# Side-chain replacements in a minibinder against a DUF1080 domain-containing protein

A tyrosine on one strand of the target, a DUF1080 domain-containing protein, marked the site examined here: it lay against the sheet of an 89-residue minibinder. All structures and binding effects below were predicted by computation, and none was measured in a laboratory.

Target sequence: MTTTREDLVFFDAFDGALDPEWTWLREHPGFWRLQDGLEIRVEPGVADTVQNALLRPAPDRIAGTWAIEVTVYNHTHPIQQYEQAGITWYQNGKPVFKQVKELIDGDLYIIPGRKPMPTQSVRLRLVVTADSWEAQYRPEGEDQFHTADRGELPPPGDDQVSIQCYNGPENAKHWIRFRDFQIKRLG

Starting binder sequence: GVKEILEKAKETVKNSFEAEFIVPKKEAEELIELLEEYIEELKELSEETDTLYEAEISKDPKGLIFPLMVNIKKGGLSRFVEVFFKLKN

This is the structural model for those sequences.
């Protein structure tokens, strides 16, 4: 009998202090807090300009296959077109790929894959290998992950992974809550 | 002008995954027409090559920002690109 193994190698429950391996990109103090998870204000911007992106070194894709997971909870229901939150992959200090829950034309979707995602909470799971990614998600109330899409990653470089949110309204206080960030080795 | 913005959006589709451009509100309809032409060009390219382009623009024109979204597929693998056009007065 063969079973799939998942070895937890990094975990931050966001329940007291941020793990010291995290680094803020464009920190905006006062717009993040630890309150039943990590809450971040959803500010205007796009991937290249996002404030309060929380980054750490990515796992070594040459050494294995990895799952990166985080729960994304819309503490504030999004109303701004393209308002989004999720995981972003960085190479050499630049964002190169994302997996998010995003508001498009009044409905929430997992991007990439454009899968409807209307629930307030979703568990995102990004599976990465040396040269590829597979974006998975588990809606609130379900017990199985679904595949949203899959694609290529460029060859490894100085890789980092973040959680972040952006494209929020200029004149309203919207918050995303991230919970239980995990990196697991698969296989 | 909007033709320059369109050319930058095409470059984003080729070489990146996300960009934002500022567009005067009164020029938005002209840009939408150009984007619809570009979407038809991508459809033709999909018919001529082994790469599939699935492209669309926002269906809700009431917003102050609308995307061009392009999913580029080859061999069962995808690259997803969003270009956000933010309208200003």

That tyrosine, target Y82, met binder I65, P67 and F84, while target K98 paired with binder E18 and E82. Each mutant was compared with the baseline, meaning the best design up to that point, beginning with the starting binder.

## 1. F17L

With F17L, predicted binding came out far weaker than for the baseline. From a binder loop, F17 had rested against target A47, P95, V96, F97 and K98. Leucine reached only P95 and V96, and the salt bridge from binder K86 to target E170 also disappeared. The patch probably needed the breadth of a ring as well as hydrophobicity.

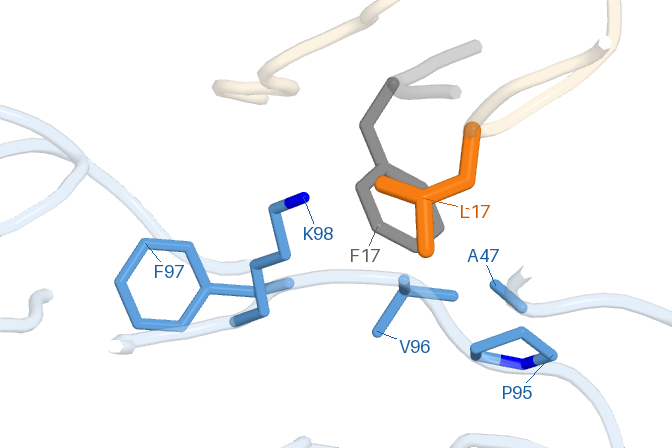
F17L beside target A47 and P95 to K98, with the old side chain gray, the new one orange and target residues blue. Only one of the repeated predictions is pictured each time, with dashes for its possible hydrogen bonds; the text goes by what most predictions agree on, which may be fewer bonds.

## 2. E82K

Carrying E82K, the binder was severely impaired in predicted binding relative to the baseline. E82, on binder strand 4, had formed a salt bridge with target K98 while lying near the acidic target E102. The mutant could not be placed reliably; repulsion from K98 plausibly outweighed any attraction to E102.

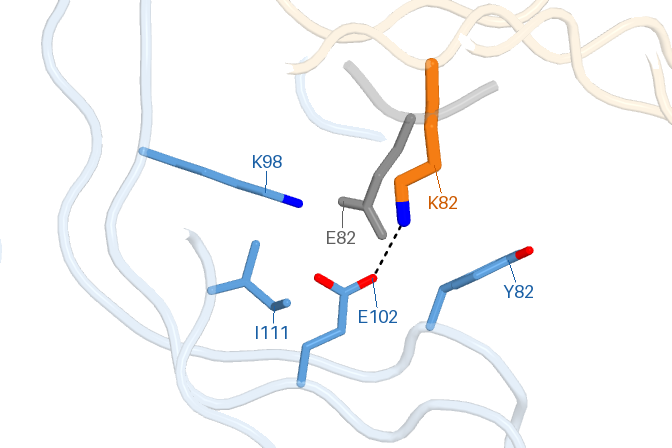
E82K with target Y82, K98, E102 and I111.

## 3. E20R

Following E20R, the binder was expected to hold the target far less tightly than the baseline. On binder strand 1, arginine touched target V46 just as glutamate had. Elsewhere, binder F17, I65 and K86 lost their contacts with target A47, Y82 and E170, respectively, suggesting that the longer, positive side chain disturbed the wider fit.

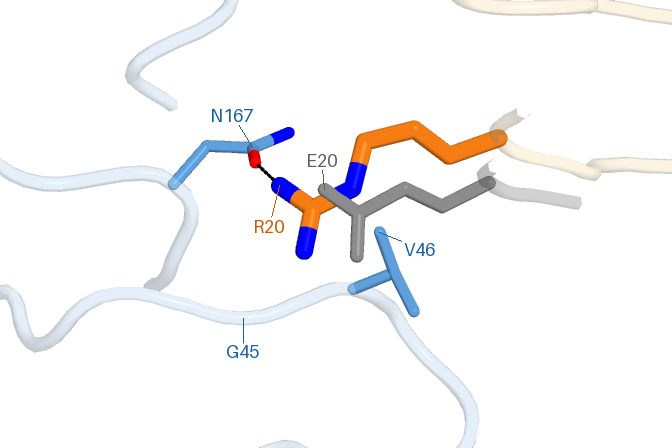
E20R with target G45, V46 and N167.

## 4. F17I and S78K

This mutant combined F17I and S78K; computed binding was greatly diminished. The replacements removed the loop's aromatic ring and, on binder strand 4, a serine that had hydrogen-bonded to target D149. No dependable structure emerged. Loss of the ring was a likely contributor, given F17L, but the two effects could not be separated.

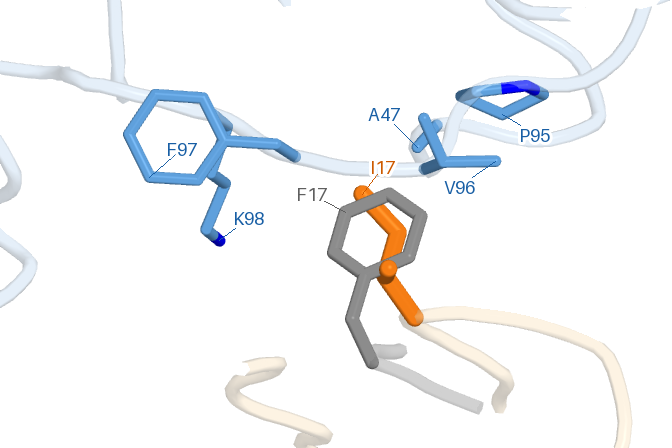
F17I with target A47 and P95 to K98.

## 5. F84L and K86Y

With F84L and K86Y, both on binder strand 4, modelled binding came out much weaker than for the baseline. F84 had spanned target V46 and Y82, whereas leucine kept only Y82. Y86 exchanged the salt bridge to target E170 for a hydrogen bond to N167, and binder E18 stopped packing against target A47. Either replacement could have been responsible.

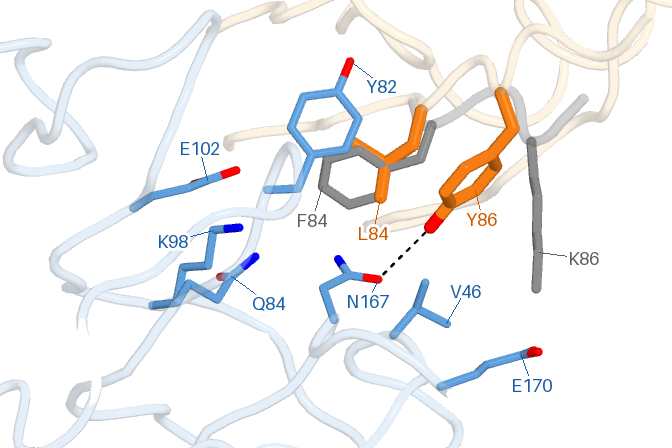
F84L and K86Y with target residues including V46, Y82, N167 and E170.

## 6. D60L and E82L

Carrying D60L and E82L, the binder fell far below the baseline in predicted binding. D60, in a binder loop, had made no lasting target contact, and the mutant's placement was uncertain. Leucine at 82 could not pair with target K98, the likelier cause in light of E82K, although D60L was never tested alone.

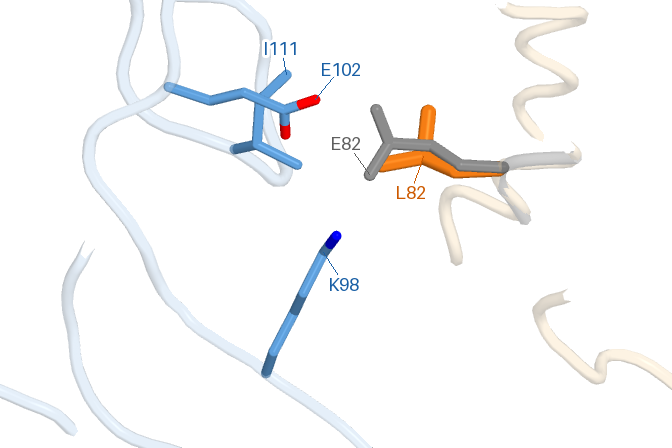
E82L, with the mutant superimposed on the earlier design's pose, near target K98, E102 and I111.

## 7. F80D

Following F80D, the binder was expected to bind about as tightly as the baseline, which stayed in place. F80, on binder strand 4, had covered target I111 and P112. Aspartate kept P112 and hydrogen-bonded to the backbone of target G113, perhaps offsetting both the lost packing and its closeness to the acidic target D149.

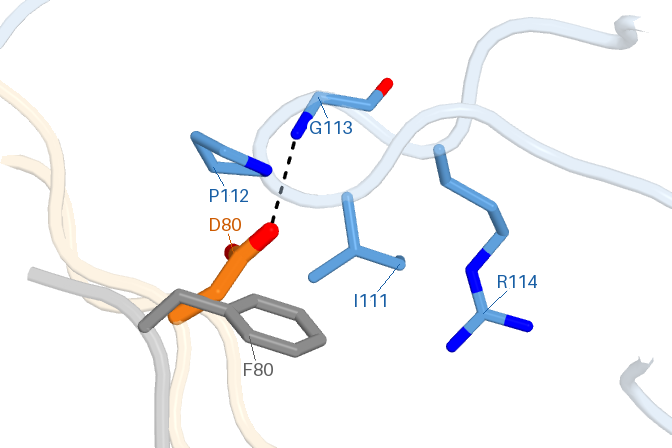
F80D with target I111, P112, G113 and R114.

## 8. S78W

This mutant carried S78W; predicted binding was diminished. Serine had hydrogen-bonded to target D149 and paired backbone to backbone with target R150. Tryptophan made neither bond and only grazed target W133 and R150 to E152, so its bulk probably hindered the pairing. Binder D60 gained contact with target Q81, while binder K86 lost its salt bridge.

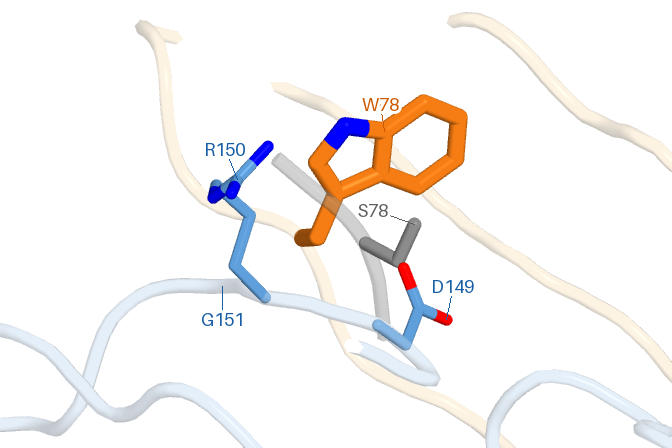
S78W with target D149, R150 and G151.

## 9. L77K and K86I

With L77K and K86I, computed binding came out far weaker than for the baseline. L77, on binder strand 4, had lain along target R150, G151 and E152. Lysine formed a salt bridge with E152 but gave up the other residues, and I86 had no stable partner in place of target E170. The new charge pair apparently did not cover the combined losses.

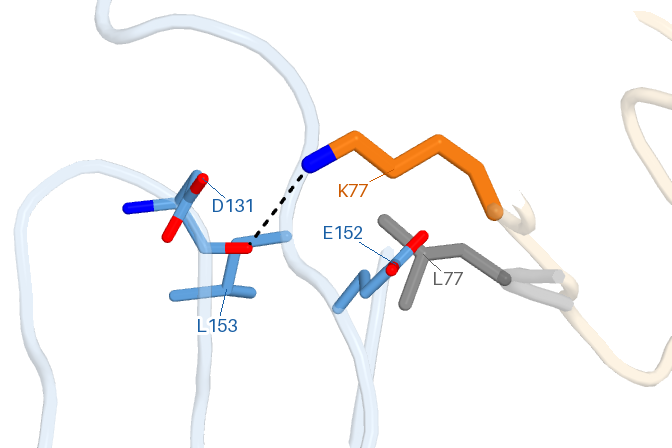
L77K, with the old binder superimposed on the new pose, near target D131, E152 and L153.

## 10. I65R

Carrying I65R, the binder was heavily impaired in modelled binding relative to the baseline. I65, on binder strand 3, had leaned against target Y82. The mutant gave no trustworthy arrangement of the complex, but a long, charged side chain may have been hard to accommodate in that nonpolar contact.

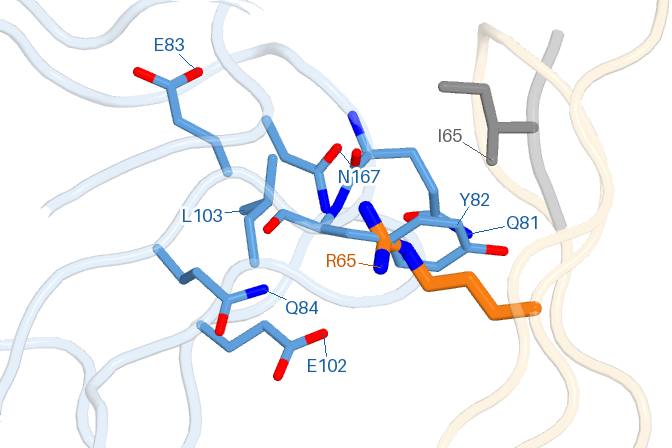
I65R, with the mutant superimposed on the earlier design's pose, near target residues including Q81, Y82 and Q84.

## 11. I65M and F80Y

Following I65M and F80Y, the binder was predicted to bind more tightly, and this mutant became the baseline. M65 still met target Y82, and Y80 still covered target I111 and P112. Binder D60 gained contact with target Q81, while the bridge from binder K86 to target E170 disappeared, suggesting it was dispensable. Flexible methionine or the added hydroxyl may have refined the fit, but the contacts did not single out either.

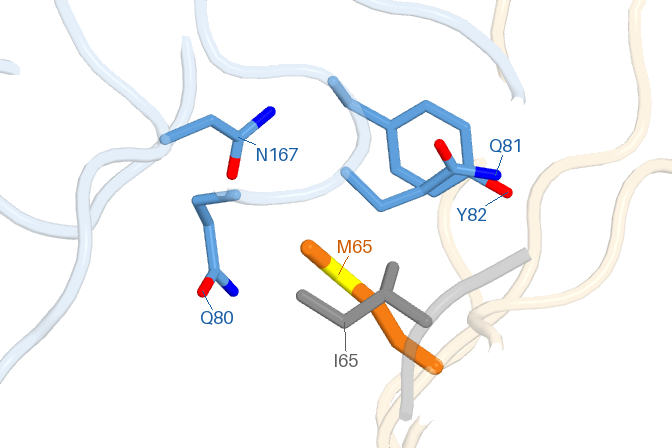
I65M with target Q80, Q81, Y82 and N167.

## 12. E20F and L77E

This mutant added E20F and L77E; computed binding was sharply diminished against the new baseline. F20 retained the contact with target V46. E77 lost target R150 and brought a negative charge close to target E152, a possible penalty that could not be separated from the effect of E20F. Binder K86 regained its salt bridge, and binder D60 left target Q81.

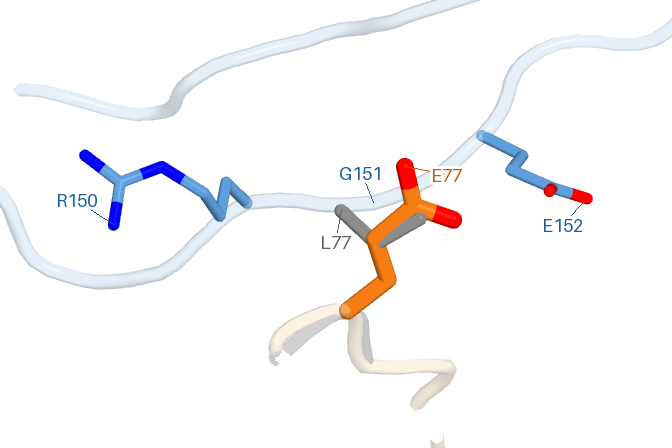
L77E with target R150, G151 and E152.

## 13. F84V

With F84V, predicted binding came out far weaker than for the baseline. Like leucine earlier, valine touched target Y82 but missed V46, and binder D60 lost target Q81. This single replacement supported the inference that position 84 needed a side chain large enough to span V46 and Y82.

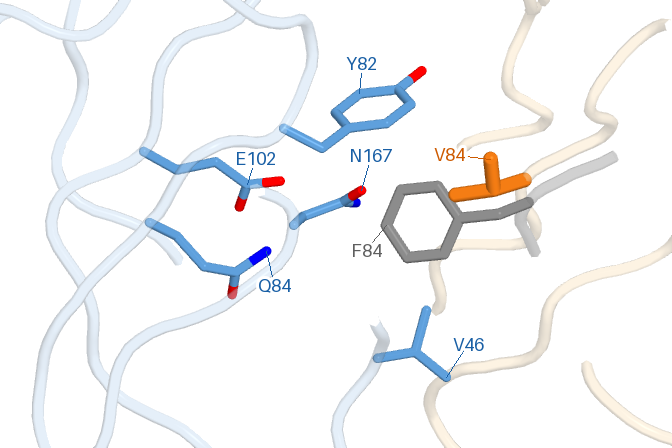
F84V with target V46, Y82, Q84, E102 and N167.

## 14. P67A

Carrying P67A, the binder was improved in predicted binding, and the replacement joined I65M and F80Y in the baseline. Alanine, on binder strand 3, kept proline's contact with target Y82. That tyrosine also gained a hydrogen bond from binder S58 and packing from binder M69. Proline lacks the backbone amide hydrogen used in strand pairing, so replacing it may have let the sheet settle around Y82.

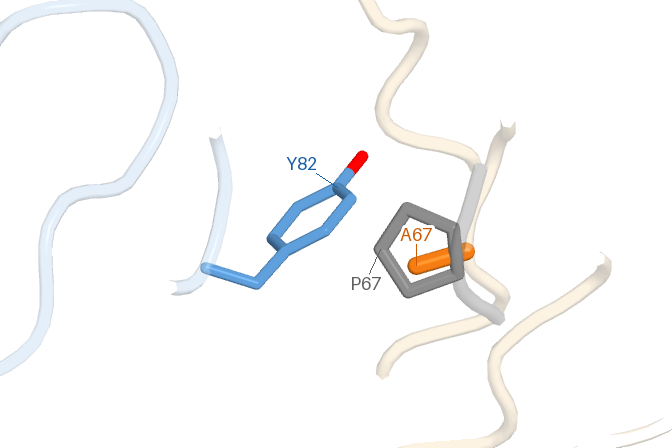
P67A with target Y82.

## 15. L6F and T51V

Following L6F and T51V, the binder was expected to bind less tightly than the baseline. Neither position 6, in binder helix 1, nor position 51, in a loop, had a persistent target contact before or after. The binder sat differently on the target, possibly through altered internal packing, but direct contacts did not explain the result.

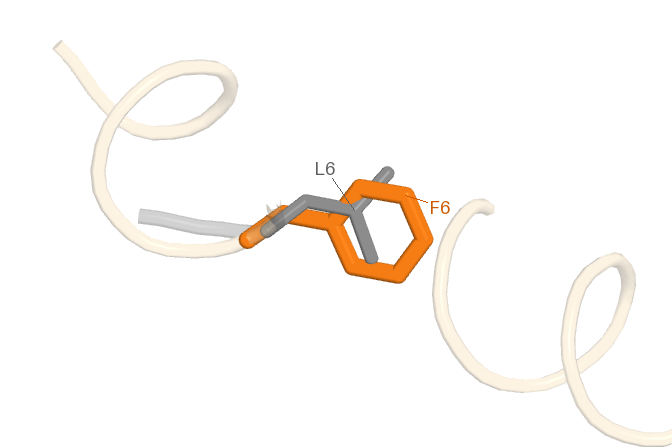
L6F, with the old binder superimposed on the new pose and no target residue near enough to draw.

## 16. E82W

This mutant carried E82W; modelled binding was greatly diminished. Tryptophan lay against target K98 and I111 without the salt bridge. Binder E18, S78 and Y80 gained contacts with target V46, E152 and W133, respectively, while binder S58, K59 and M69 lost theirs with target D105, Q81 and I104. As with lysine and leucine here, the missing charge pair was a plausible cause.

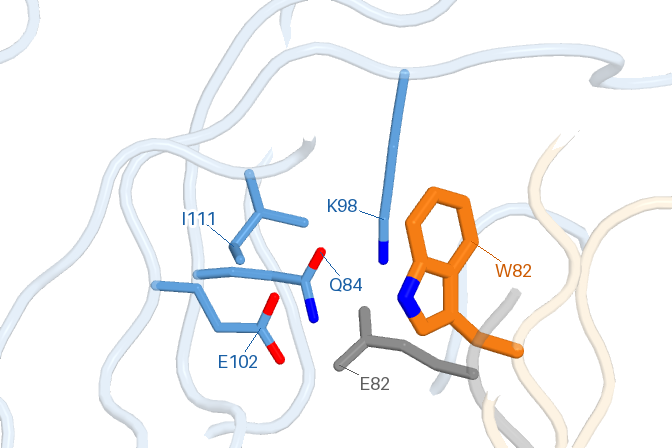
E82W with target Q84, K98, E102 and I111.

## 17. L77D and S78K

With L77D and S78K, predicted binding came out weaker than for the baseline. D77 formed a salt bridge with target R150, and K78 formed one with target D149 while preserving the backbone pairing. However, D77 lay near the acidic target E152, and binder F17 lost target A47. The new bridges may not have repaid that repulsion and the loss of leucine's nonpolar surface.

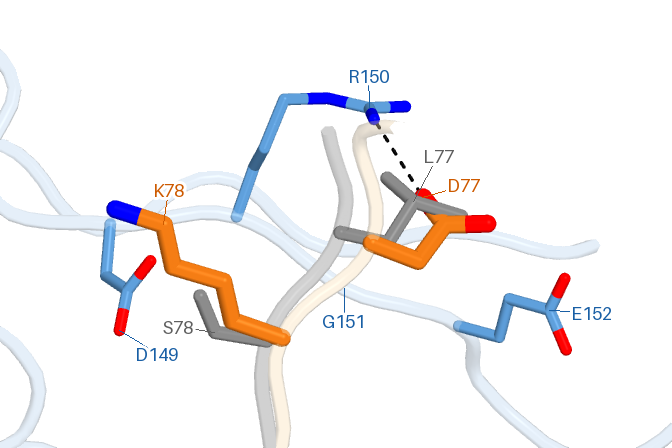
S78K and L77D with target D149, R150, G151 and E152.

## The best design and what the predictions favored

Mutant 14, carrying I65M, P67A and F80Y, was the best overall. Its predicted binding was far stronger than that of the starting binder, and its interface was modelled with confidence.

Final binder sequence: GVKEILEKAKETVKNSFEAEFIVPKKEAEELIELLEEYIEELKELSEETDTLYEAEISKDPKGLMFALMVNIKKGGLSRYVEVFFKLKN

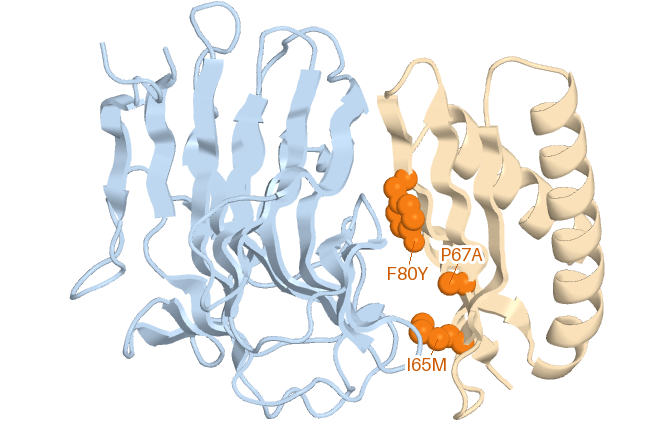
The final complex, with the target pale blue, the binder pale orange and the side chains that differ from the start as orange spheres.

The predictions favored phenylalanine at binder position 17, over target A47 and P95 to K98, and at position 84, across target V46 and Y82. Beside Y82 they favored a nonpolar side chain at binder 65 and alanine over proline at 67. Target K98 was best served by glutamate at binder 82, accompanied by binder E18, which was never varied.

Along target D149 to E152, the preferred binder residues were a small, hydrogen-bonding serine at 78 and leucine at 77, although 77 was never changed alone. Binder position 80 was more tolerant, accepting aspartate and holding tyrosine in the best design, and the salt bridge from binder K86 appeared optional. On the binder, the predictions argued against smaller aliphatic residues at 17 or 84, loss of the negative charge at 82, arginine at 20 or 65, and bulk at 78.